Interviewer: The target is an Imm8 family immunity protein from Gammaproteobacteria, possibly a single domain of it: RYITRKVRLKPEVKSYDCIDYDPIDTYKFDDPDDVDFWINFTIGPVDFDGGDNFQVRVATFSNIGRNESPRHCILIDKFSFSQVISKVSEFLSKCEGRDWEEVSIKLSEFMCWEFQDYKPYREE

The starting binder is a nanobody, numbered sequentially rather than by an antibody scheme: QVQLQESGGGLVQAGGSLRLSCKASGIPASNFLVTWYRQAPGKERELVALIYRSGFIETVDSVKGRFTISRDNVQNTVYLEMNNLKPEDTAVYYCNAENPYTGIQYWGQGTQVTVSS

Modelled complex:
Amino acid sequence: RYITRKVRLKPEVKSYDCIDYDPIDTYKFDDPDDVDFWINFTIGPVDFDGGDNFQVRVATFSNIGRNESPRHCILIDKFSFSQVISKVSEFLSKCEGRDWEEVSIKLSEFMCWEFQDYKPYREE
Amino acid sequence: QVQLQESGGGLVQAGGSLRLSCKASGIPASNFLVTWYRQAPGKERELVALIYRSGFIETVDSVKGRFTISRDNVQNTVYLEMNNLKPEDTAVYYCNAENPYTGIQYWGQGTQVTVSS
């Protein structure tokens, strides 16, 4: 039987911007096989306006293997904005929660949350 | 004490298969971003494959279809299954576990893979 309890909060992308490559959604890279830059995503609950800012690195695999962590990075073979959005959607699919704090913590596995350094660290 | 111990390397002929193991102790591997890297002599270390806490995986294009990363939570072990090995896969393979929230990392000591023609 389907459970009828209250639906959990679902995150969605509200907007995006990239300081270095503006507008990122139509930007044509000279070498899409060799990229390494940061995108900001504004992510908030489906039923609400606004959200928090999350920064994520977009890098081709060759740019990660030199003493750099793949943490908070979307790894791709060749830059495609649609592929980046698809990967962000995959991450978001794992980030539902009971409240925004729970959702934000889950999102912070994949992306750098703008408030990560301002909130008290919680140990499990 | 946190430790990562790689095993399963060795000498194999081209076209052969190996399965590398990264056994974790002192941490549950399922709570970490676990990455396999490799470093050939005279070359920079490069990422091969990774597995997120969530179970999502990424594999570098040059080994996609040949290498598969997986995790066994009961054995607390992350595997790299390598098929159709080529001489250019010759390298020391390293396991890394990183806490995605704090950035703290642990490294194994590496296991040698040598692929002869």
């Amino acid at each position: 039987r389907y459970i009828t309890r209250k639906v959990r909060l679902k995150p969605e992308v509200k907007s995006y911007d990239c300081i270095d490559y503006d507008p990122i959604d139509t930007y044509k890279f000279d070498d899409p096989d060799d990229v390494d830059f940061w995108i900001n995503f504004t992510i908030g609950p489906v039923d609400f306006d606004g959200g928090d800012n999350f920064q994520v690195r977009v890098a081709t695999f060759s740019n990660i293997g030199r003493n750099e962590s793949p943490r908070h990075c979307i790894l791709i073979d060749k830059f495609s904005f649609s592929q980046v959005i698809s990967k962000v959607s995959e991450f978001l699919s794992k980030c539902e929660g009971r409240d925004w704090e729970e959702v934000s913590i889950k999102l912070s596995e994949f992306m750098c949350w703008e408030f990560q350094d301002y909130k008290p660290y919680r140990e499990e | 004490q946190v430790q990562l111990q790689e095993s399963g390397g060795g000498l194999v002929q081209a076209g052969g298969s190996l399965r590398l193991s990264c056994k974790a102790s002192g941490i549950p591997a399922s709570n970490f971003l676990v990455t396999w890297y490799r470093q050939a002599p005279g070359k920079e270390r490069e990422l091969v494959a990774l597995i997120y806490r969530s179970g999502f995986i990424e594999t570098v294009d040059s080994v996609k279809g040949r290498f598969t990363i997986s995790r066994d939570n009961v054995q607390n072990t992350v595997y790299l299954e390598m098929n159709n090995l080529k001489p250019e896969d010759t390298a020391v393979y390293y396991c890394n576990a990183e806490n995605p929230y704090t950035g703290i990392q642990y490294w194994g000591q590496g296991t040698q893979v040598t692929v002869s023609s």

Where does it sit?

Designer: Its CDR2 lies against the target's helical residues Phe91, Lys94, Glu109 and Phe110. CDR1 and CDR3 meet the target loop around Pro70 and Arg71, while the framework covers the target's Phe61. Every structure and outcome here is computed, and no binding has been measured.

Interviewer: What does Tyr52Arg in CDR2 do?

Designer: It brings a large predicted gain and becomes the running best. Tyrosine hydrogen-bonds to the backbone of target Cys73 and rests on Phe91 and Phe110. Arginine keeps the Cys73 and Phe110 contacts and also reaches the backbone of Arg71, probably because its long side chain offers several donors to carbonyl oxygens. Nearby, binder Glu98 gains a salt bridge to that Arg71, while binder Tyr101 loses a backbone bond to it.

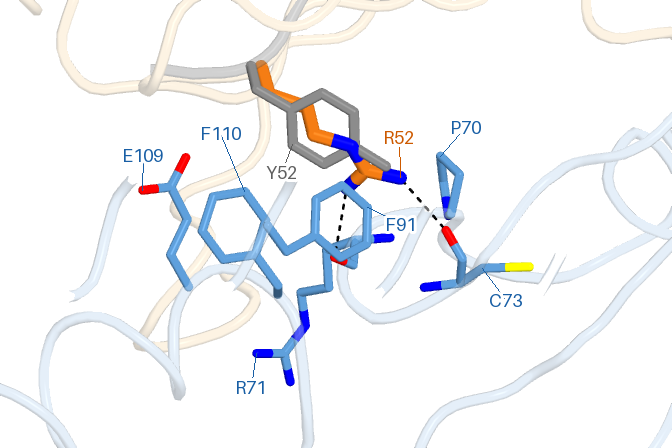
Tyr52Arg near target Arg71, Cys73 and Phe110, with the old side chain gray, the new one orange and target residues blue. These views use one predicted model apiece and draw its polar contacts as dashes; only those that persist from model to model count as bonds in the text.

Interviewer: And Pro100Asn, Tyr101Phe and Gly103Tyr in CDR3?

Designer: The predicted loss is large. Asn100 lacks proline's backbone bonds to target Arg71 and His72, and Phe101 leaves Ser108 and Glu109, where tyrosine sits. Tyr103 does settle against Arg71. The loop may need its original shape, though the three effects cannot be separated.

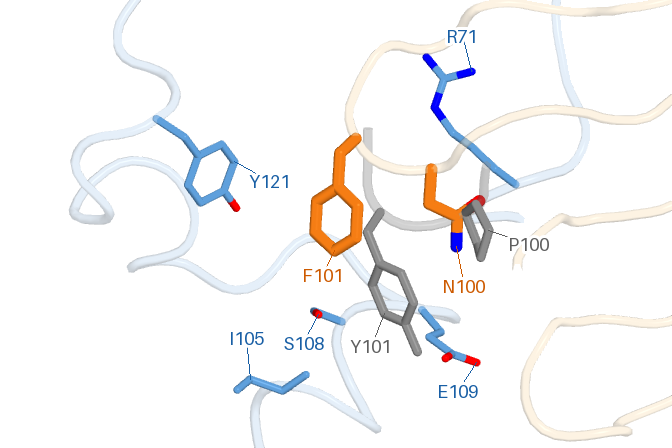
Pro100Asn and Tyr101Phe with target Arg71, Ser108 and Glu109.

Interviewer: What about Arg53Lys in CDR2 with Glu98Thr in CDR3?

Designer: They give a large predicted loss, and the pose shifts. Lys53 holds target Glu109 only by a backbone bond, where arginine makes a salt bridge. Thr98 still bonds to target Ser69 but, being neutral, cannot pair with the charge of Arg71. Either missing bridge could contribute.

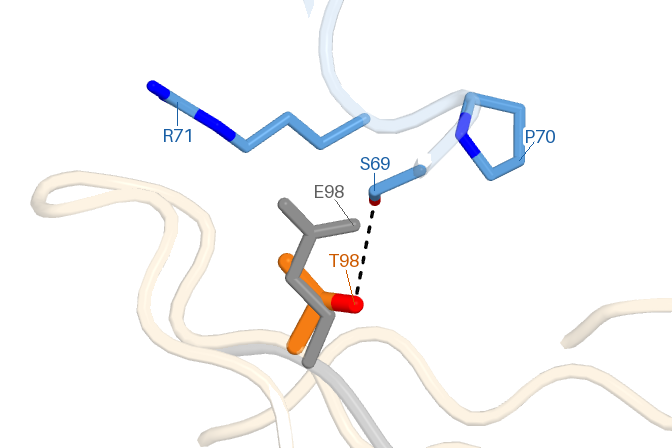
Glu98Thr beside target Ser69, Pro70 and Arg71.

Interviewer: Suppose CDR3 takes Glu98Ile and Gly103Leu.

Designer: That is a large predicted loss, with no reliable placement of the binder. Isoleucine can supply neither glutamate's hydrogen bond to target Ser69 nor its bridge to Arg71, and leucine adds bulk where glycine just grazes Arg71. I infer that this polar spot suits hydrocarbon poorly.

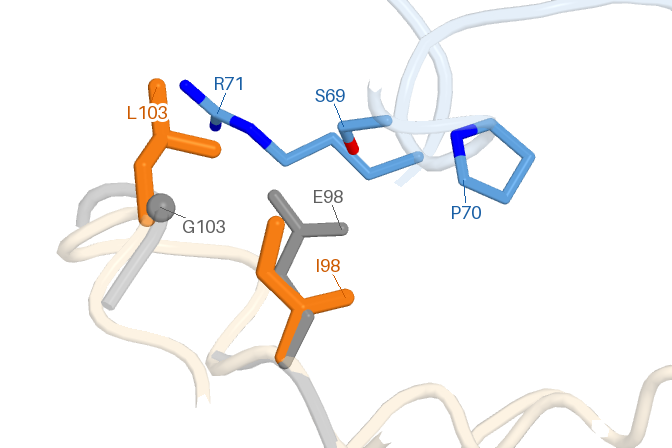
Glu98Ile and Gly103Leu overlaid on the earlier pose, near target Ser69 and Arg71.

Interviewer: How does Leu33Ile in CDR1 fare alongside Arg53His?

Designer: The pair suffers a large predicted loss. Leu33 lies on target Pro70 and Arg71, whereas isoleucine keeps only Arg71. His53 replaces the salt bridge to target Glu109 with a hydrogen bond. Binder Tyr37 and Tyr101 pick up bonds to the target loop, but Arg52's bond and Glu98's bridge to Arg71 disappear, which may matter more.

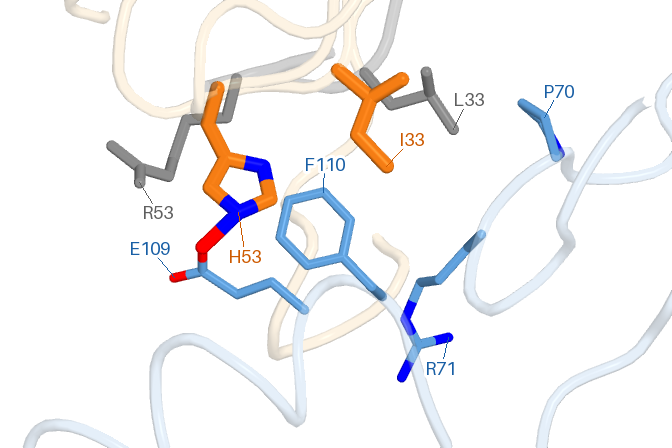
Leu33Ile and Arg53His with target Pro70, Arg71 and Glu109.

Interviewer: What happens with Leu33Gln and, in CDR2, Ser54Trp?

Designer: Predicted binding suffers a large loss, and the pose becomes uncertain. Glutamine puts a polar group where leucine covers target Pro70. Serine fits against target Glu109 and Phe110, hydrogen-bonding to the former, and tryptophan may simply be too big there.

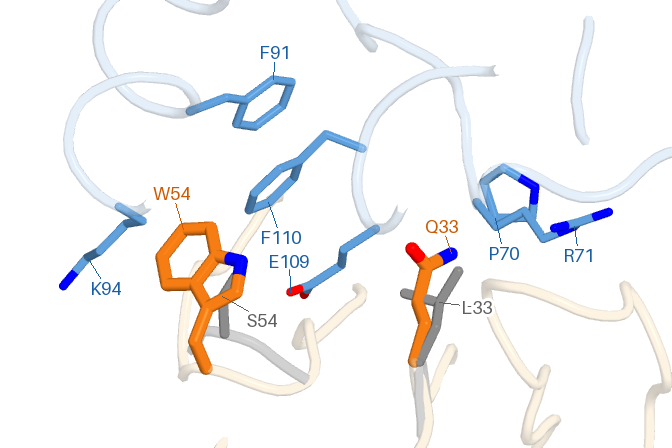
Leu33Gln and Ser54Trp overlaid on the earlier pose, near target Pro70, Glu109 and Phe110.

Interviewer: Take Arg52Asn, Phe56Ile and Glu58Asp, all in CDR2.

Designer: The prediction is essentially unchanged, so the running best stays. Asn52 gives up the bonds to the target backbone. Ile56 meets the same target residues as phenylalanine: Glu90, Phe91, Lys94 and Phe110. Asp58 leaves target Phe61 but keeps the salt bridge to Lys87. Those two may be offsetting a cost at position 52.

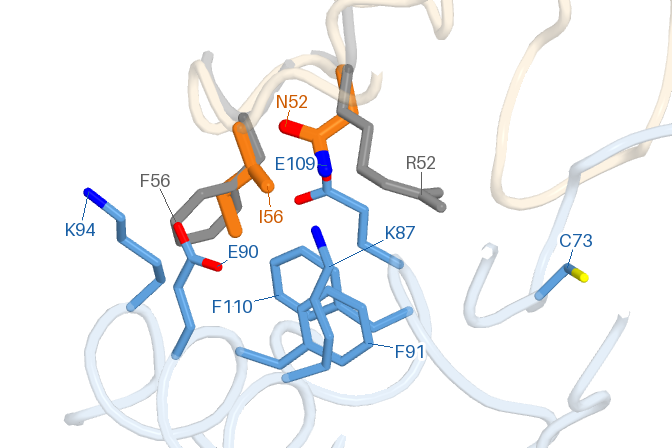
Arg52Asn and Phe56Ile with target Cys73, Phe91, Lys94 and Phe110.

Interviewer: And Leu33Met, Arg52Tyr and Pro100Ser?

Designer: Here the predicted loss is large. Met33 and Ser100 preserve their predecessors' contacts, but Tyr52 drops the bond to the backbone of target Arg71, and binder Glu98's salt bridge goes too. New bonds from binder Arg45 and Tyr101 do not compensate. This mirrors the first mutant, making the return to tyrosine a likely contributor.

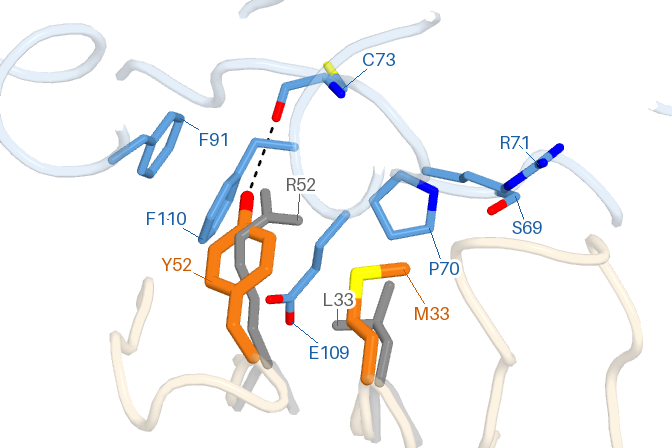
Leu33Met and Arg52Tyr beside target Pro70, Arg71 and Cys73.

Interviewer: What does Leu50Thr in CDR2 do alone?

Designer: It causes a large predicted loss, leaving no dependable pose. Leucine spans target Pro70 and Leu75. Threonine is shorter and partly polar, so it probably leaves that hydrophobic patch poorly covered.

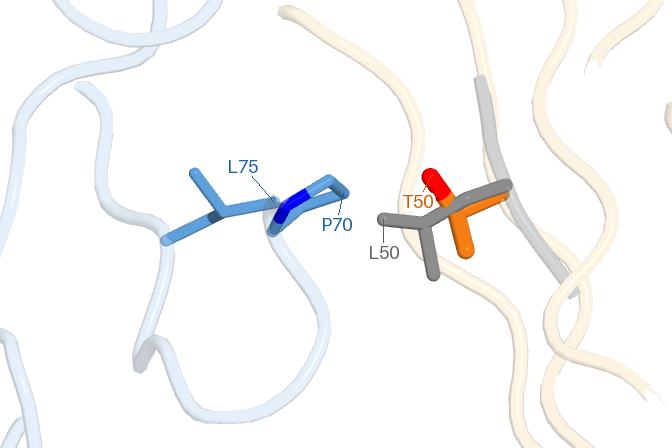
Leu50Thr overlaid on the earlier pose, next to target Pro70 and Leu75.

Interviewer: How about Leu33Phe, Arg52Phe and Ser54Arg?

Designer: A large predicted loss follows, with no convincing docked arrangement. Phe52 has no side-chain donor for the backbone of target Arg71 or Cys73. Phe33 may crowd target Pro70, and Arg54 is far larger than the serine beside target Phe110. Any of them could be responsible.

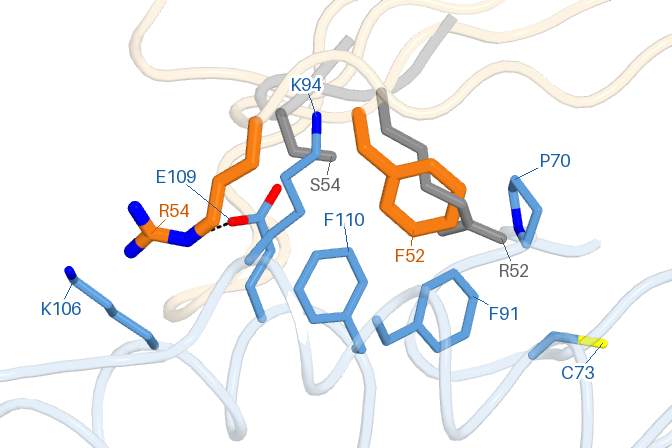
Arg52Phe and Ser54Arg with target Cys73, Glu109 and Phe110.

Interviewer: What comes of Ser54Ala with Glu58Asp?

Designer: A clear predicted gain, making this the running best. Ala54 sheds serine's side-chain bond to target Glu109 but retains the backbone bond and the contact with Phe110, so the hydroxyl seems dispensable. Asp58, like glutamate, touches target Phe61 and Leu75 and bridges to Lys87. The contacts do not explain the gain or show which change earns it.

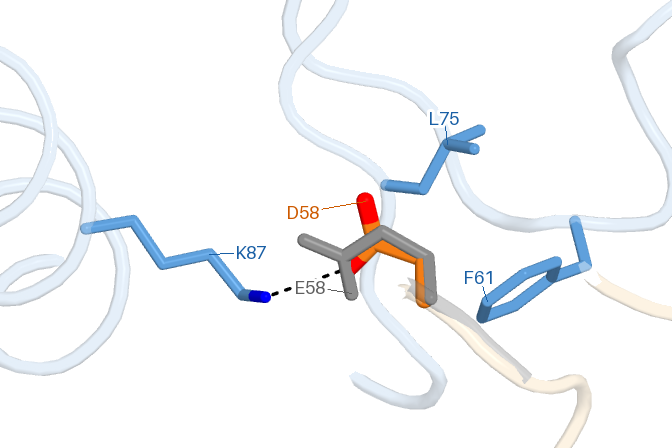
Glu58Asp with target Phe61, Leu75 and Lys87.

Interviewer: Now Pro28Ser in CDR1, with Phe56Ile and Thr59Val in CDR2?

Designer: These yield a predicted gain and join the running best. Position 28 has no lasting contact either way, and Val59 adds only a glancing touch on target Asp77 to that on Phe61. Ile56 covers the same helical patch as phenylalanine. Binder Arg45 moves away from the like charge of target Arg66, while binder Lys64 loses a bridge to Asp77. No single cause stands out.

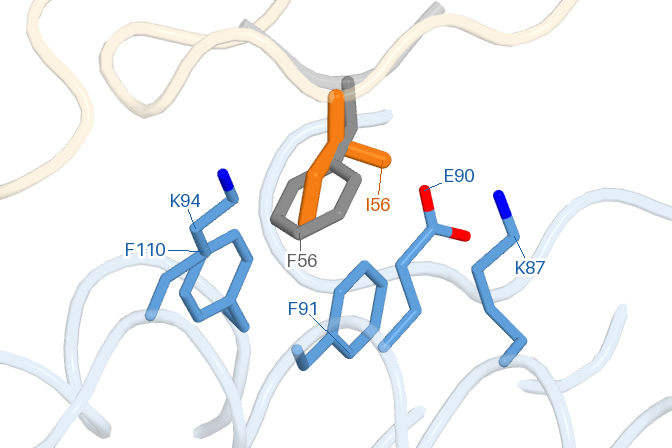
Phe56Ile against target Glu90, Phe91, Lys94 and Phe110.

Interviewer: What about Thr35Phe, Ile57Leu and Tyr101Val, one in each CDR?

Designer: Together they produce a large predicted loss. Phe35 presses on target Pro70, which threonine only brushes, but binder Leu33, Leu47 and Leu50 all lose it, suggesting the ring displaces them. Val101 abandons tyrosine's place on target Ile105, Ser108 and Glu109. Leu57 adds a backbone bond to target Lys87, and binder Arg45 nears target Arg66 again.

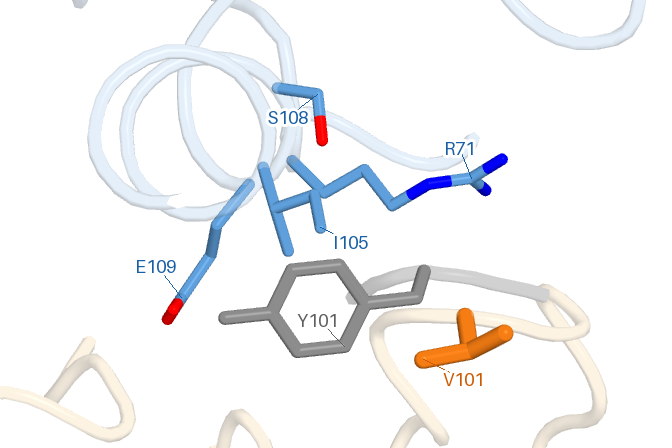
Tyr101Val with target Ile105, Ser108 and Glu109.

Interviewer: And Arg53Ala with Ile104Val in CDR3?

Designer: The predicted result is level, and neither is kept. Ala53 loses the salt bridge to target Glu109 but holds the backbone bond, and Val104 merely skims target Glu123. Binder Glu44 gains a bridge to target Arg66, and binder Pro100 a bond to His72. Arg53's charge thus looks optional, so the earlier losses with lysine and histidine may owe much to their companion changes.

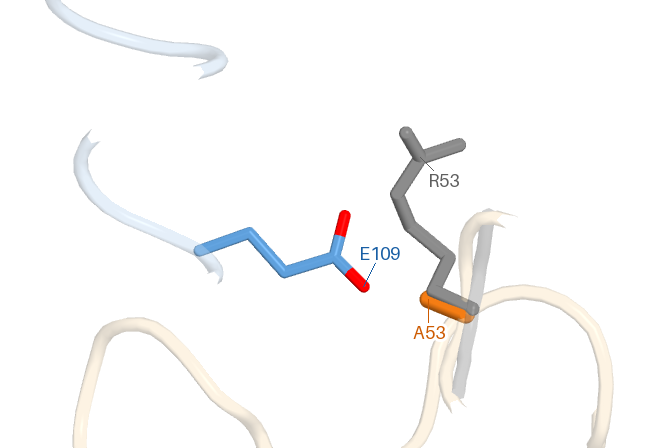
Arg53Ala beside target Glu109.

Interviewer: What do Ala54Val and Ile56Ala do?

Designer: They lead to a large predicted loss. Val54 touches target Phe91 and Lys94 but loses alanine's contact with Phe110 and backbone bond to Glu109. Ala56 retains only Lys94 from isoleucine's patch. Likely one position is overfilled and the other underfilled.

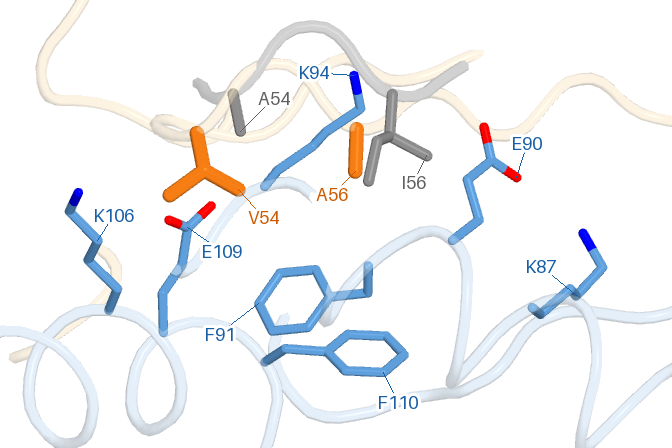
Ala54Val and Ile56Ala with target Phe91, Lys94, Glu109 and Phe110.

Interviewer: Which design is best overall?

Designer: The one carrying Pro28Ser, Tyr52Arg, Ser54Ala, Phe56Ile, Glu58Asp and Thr59Val. It has a confidently modelled interface and a large predicted gain over the start: QVQLQESGGGLVQAGGSLRLSCKASGISASNFLVTWYRQAPGKERELVALIRRAGIIDVVDSVKGRFTISRDNVQNTVYLEMNNLKPEDTAVYYCNAENPYTGIQYWGQGTQVTVSS

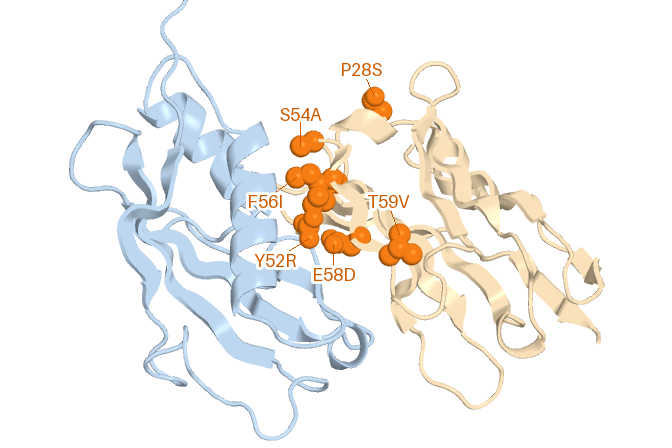
The final complex, with the target pale blue, the binder pale orange and changed side chains as orange spheres.

Interviewer: So what does this target want from a binder?

Designer: The predictions favor arginine at binder position 52, bonding to the target backbone at Pro70, Arg71 and Cys73, and leucine at 50, covering Pro70 with Leu33 and Leu47. Those preferences at 52 and 50 rest on single changes; the others are inferred from combinations.

Against the target's helices, they favor a small residue at binder position 54, a substantial hydrophobic one at 56 and tyrosine at 101. Acids at binder positions 58 and 98 pair with target Lys87 and Arg71, and Pro100 is worth retaining. They disfavor aromatic rings at 52, bulk at 54, shrinking 50 or 56 too far, removing the acid at 98, and crowding the leucines around target Pro70.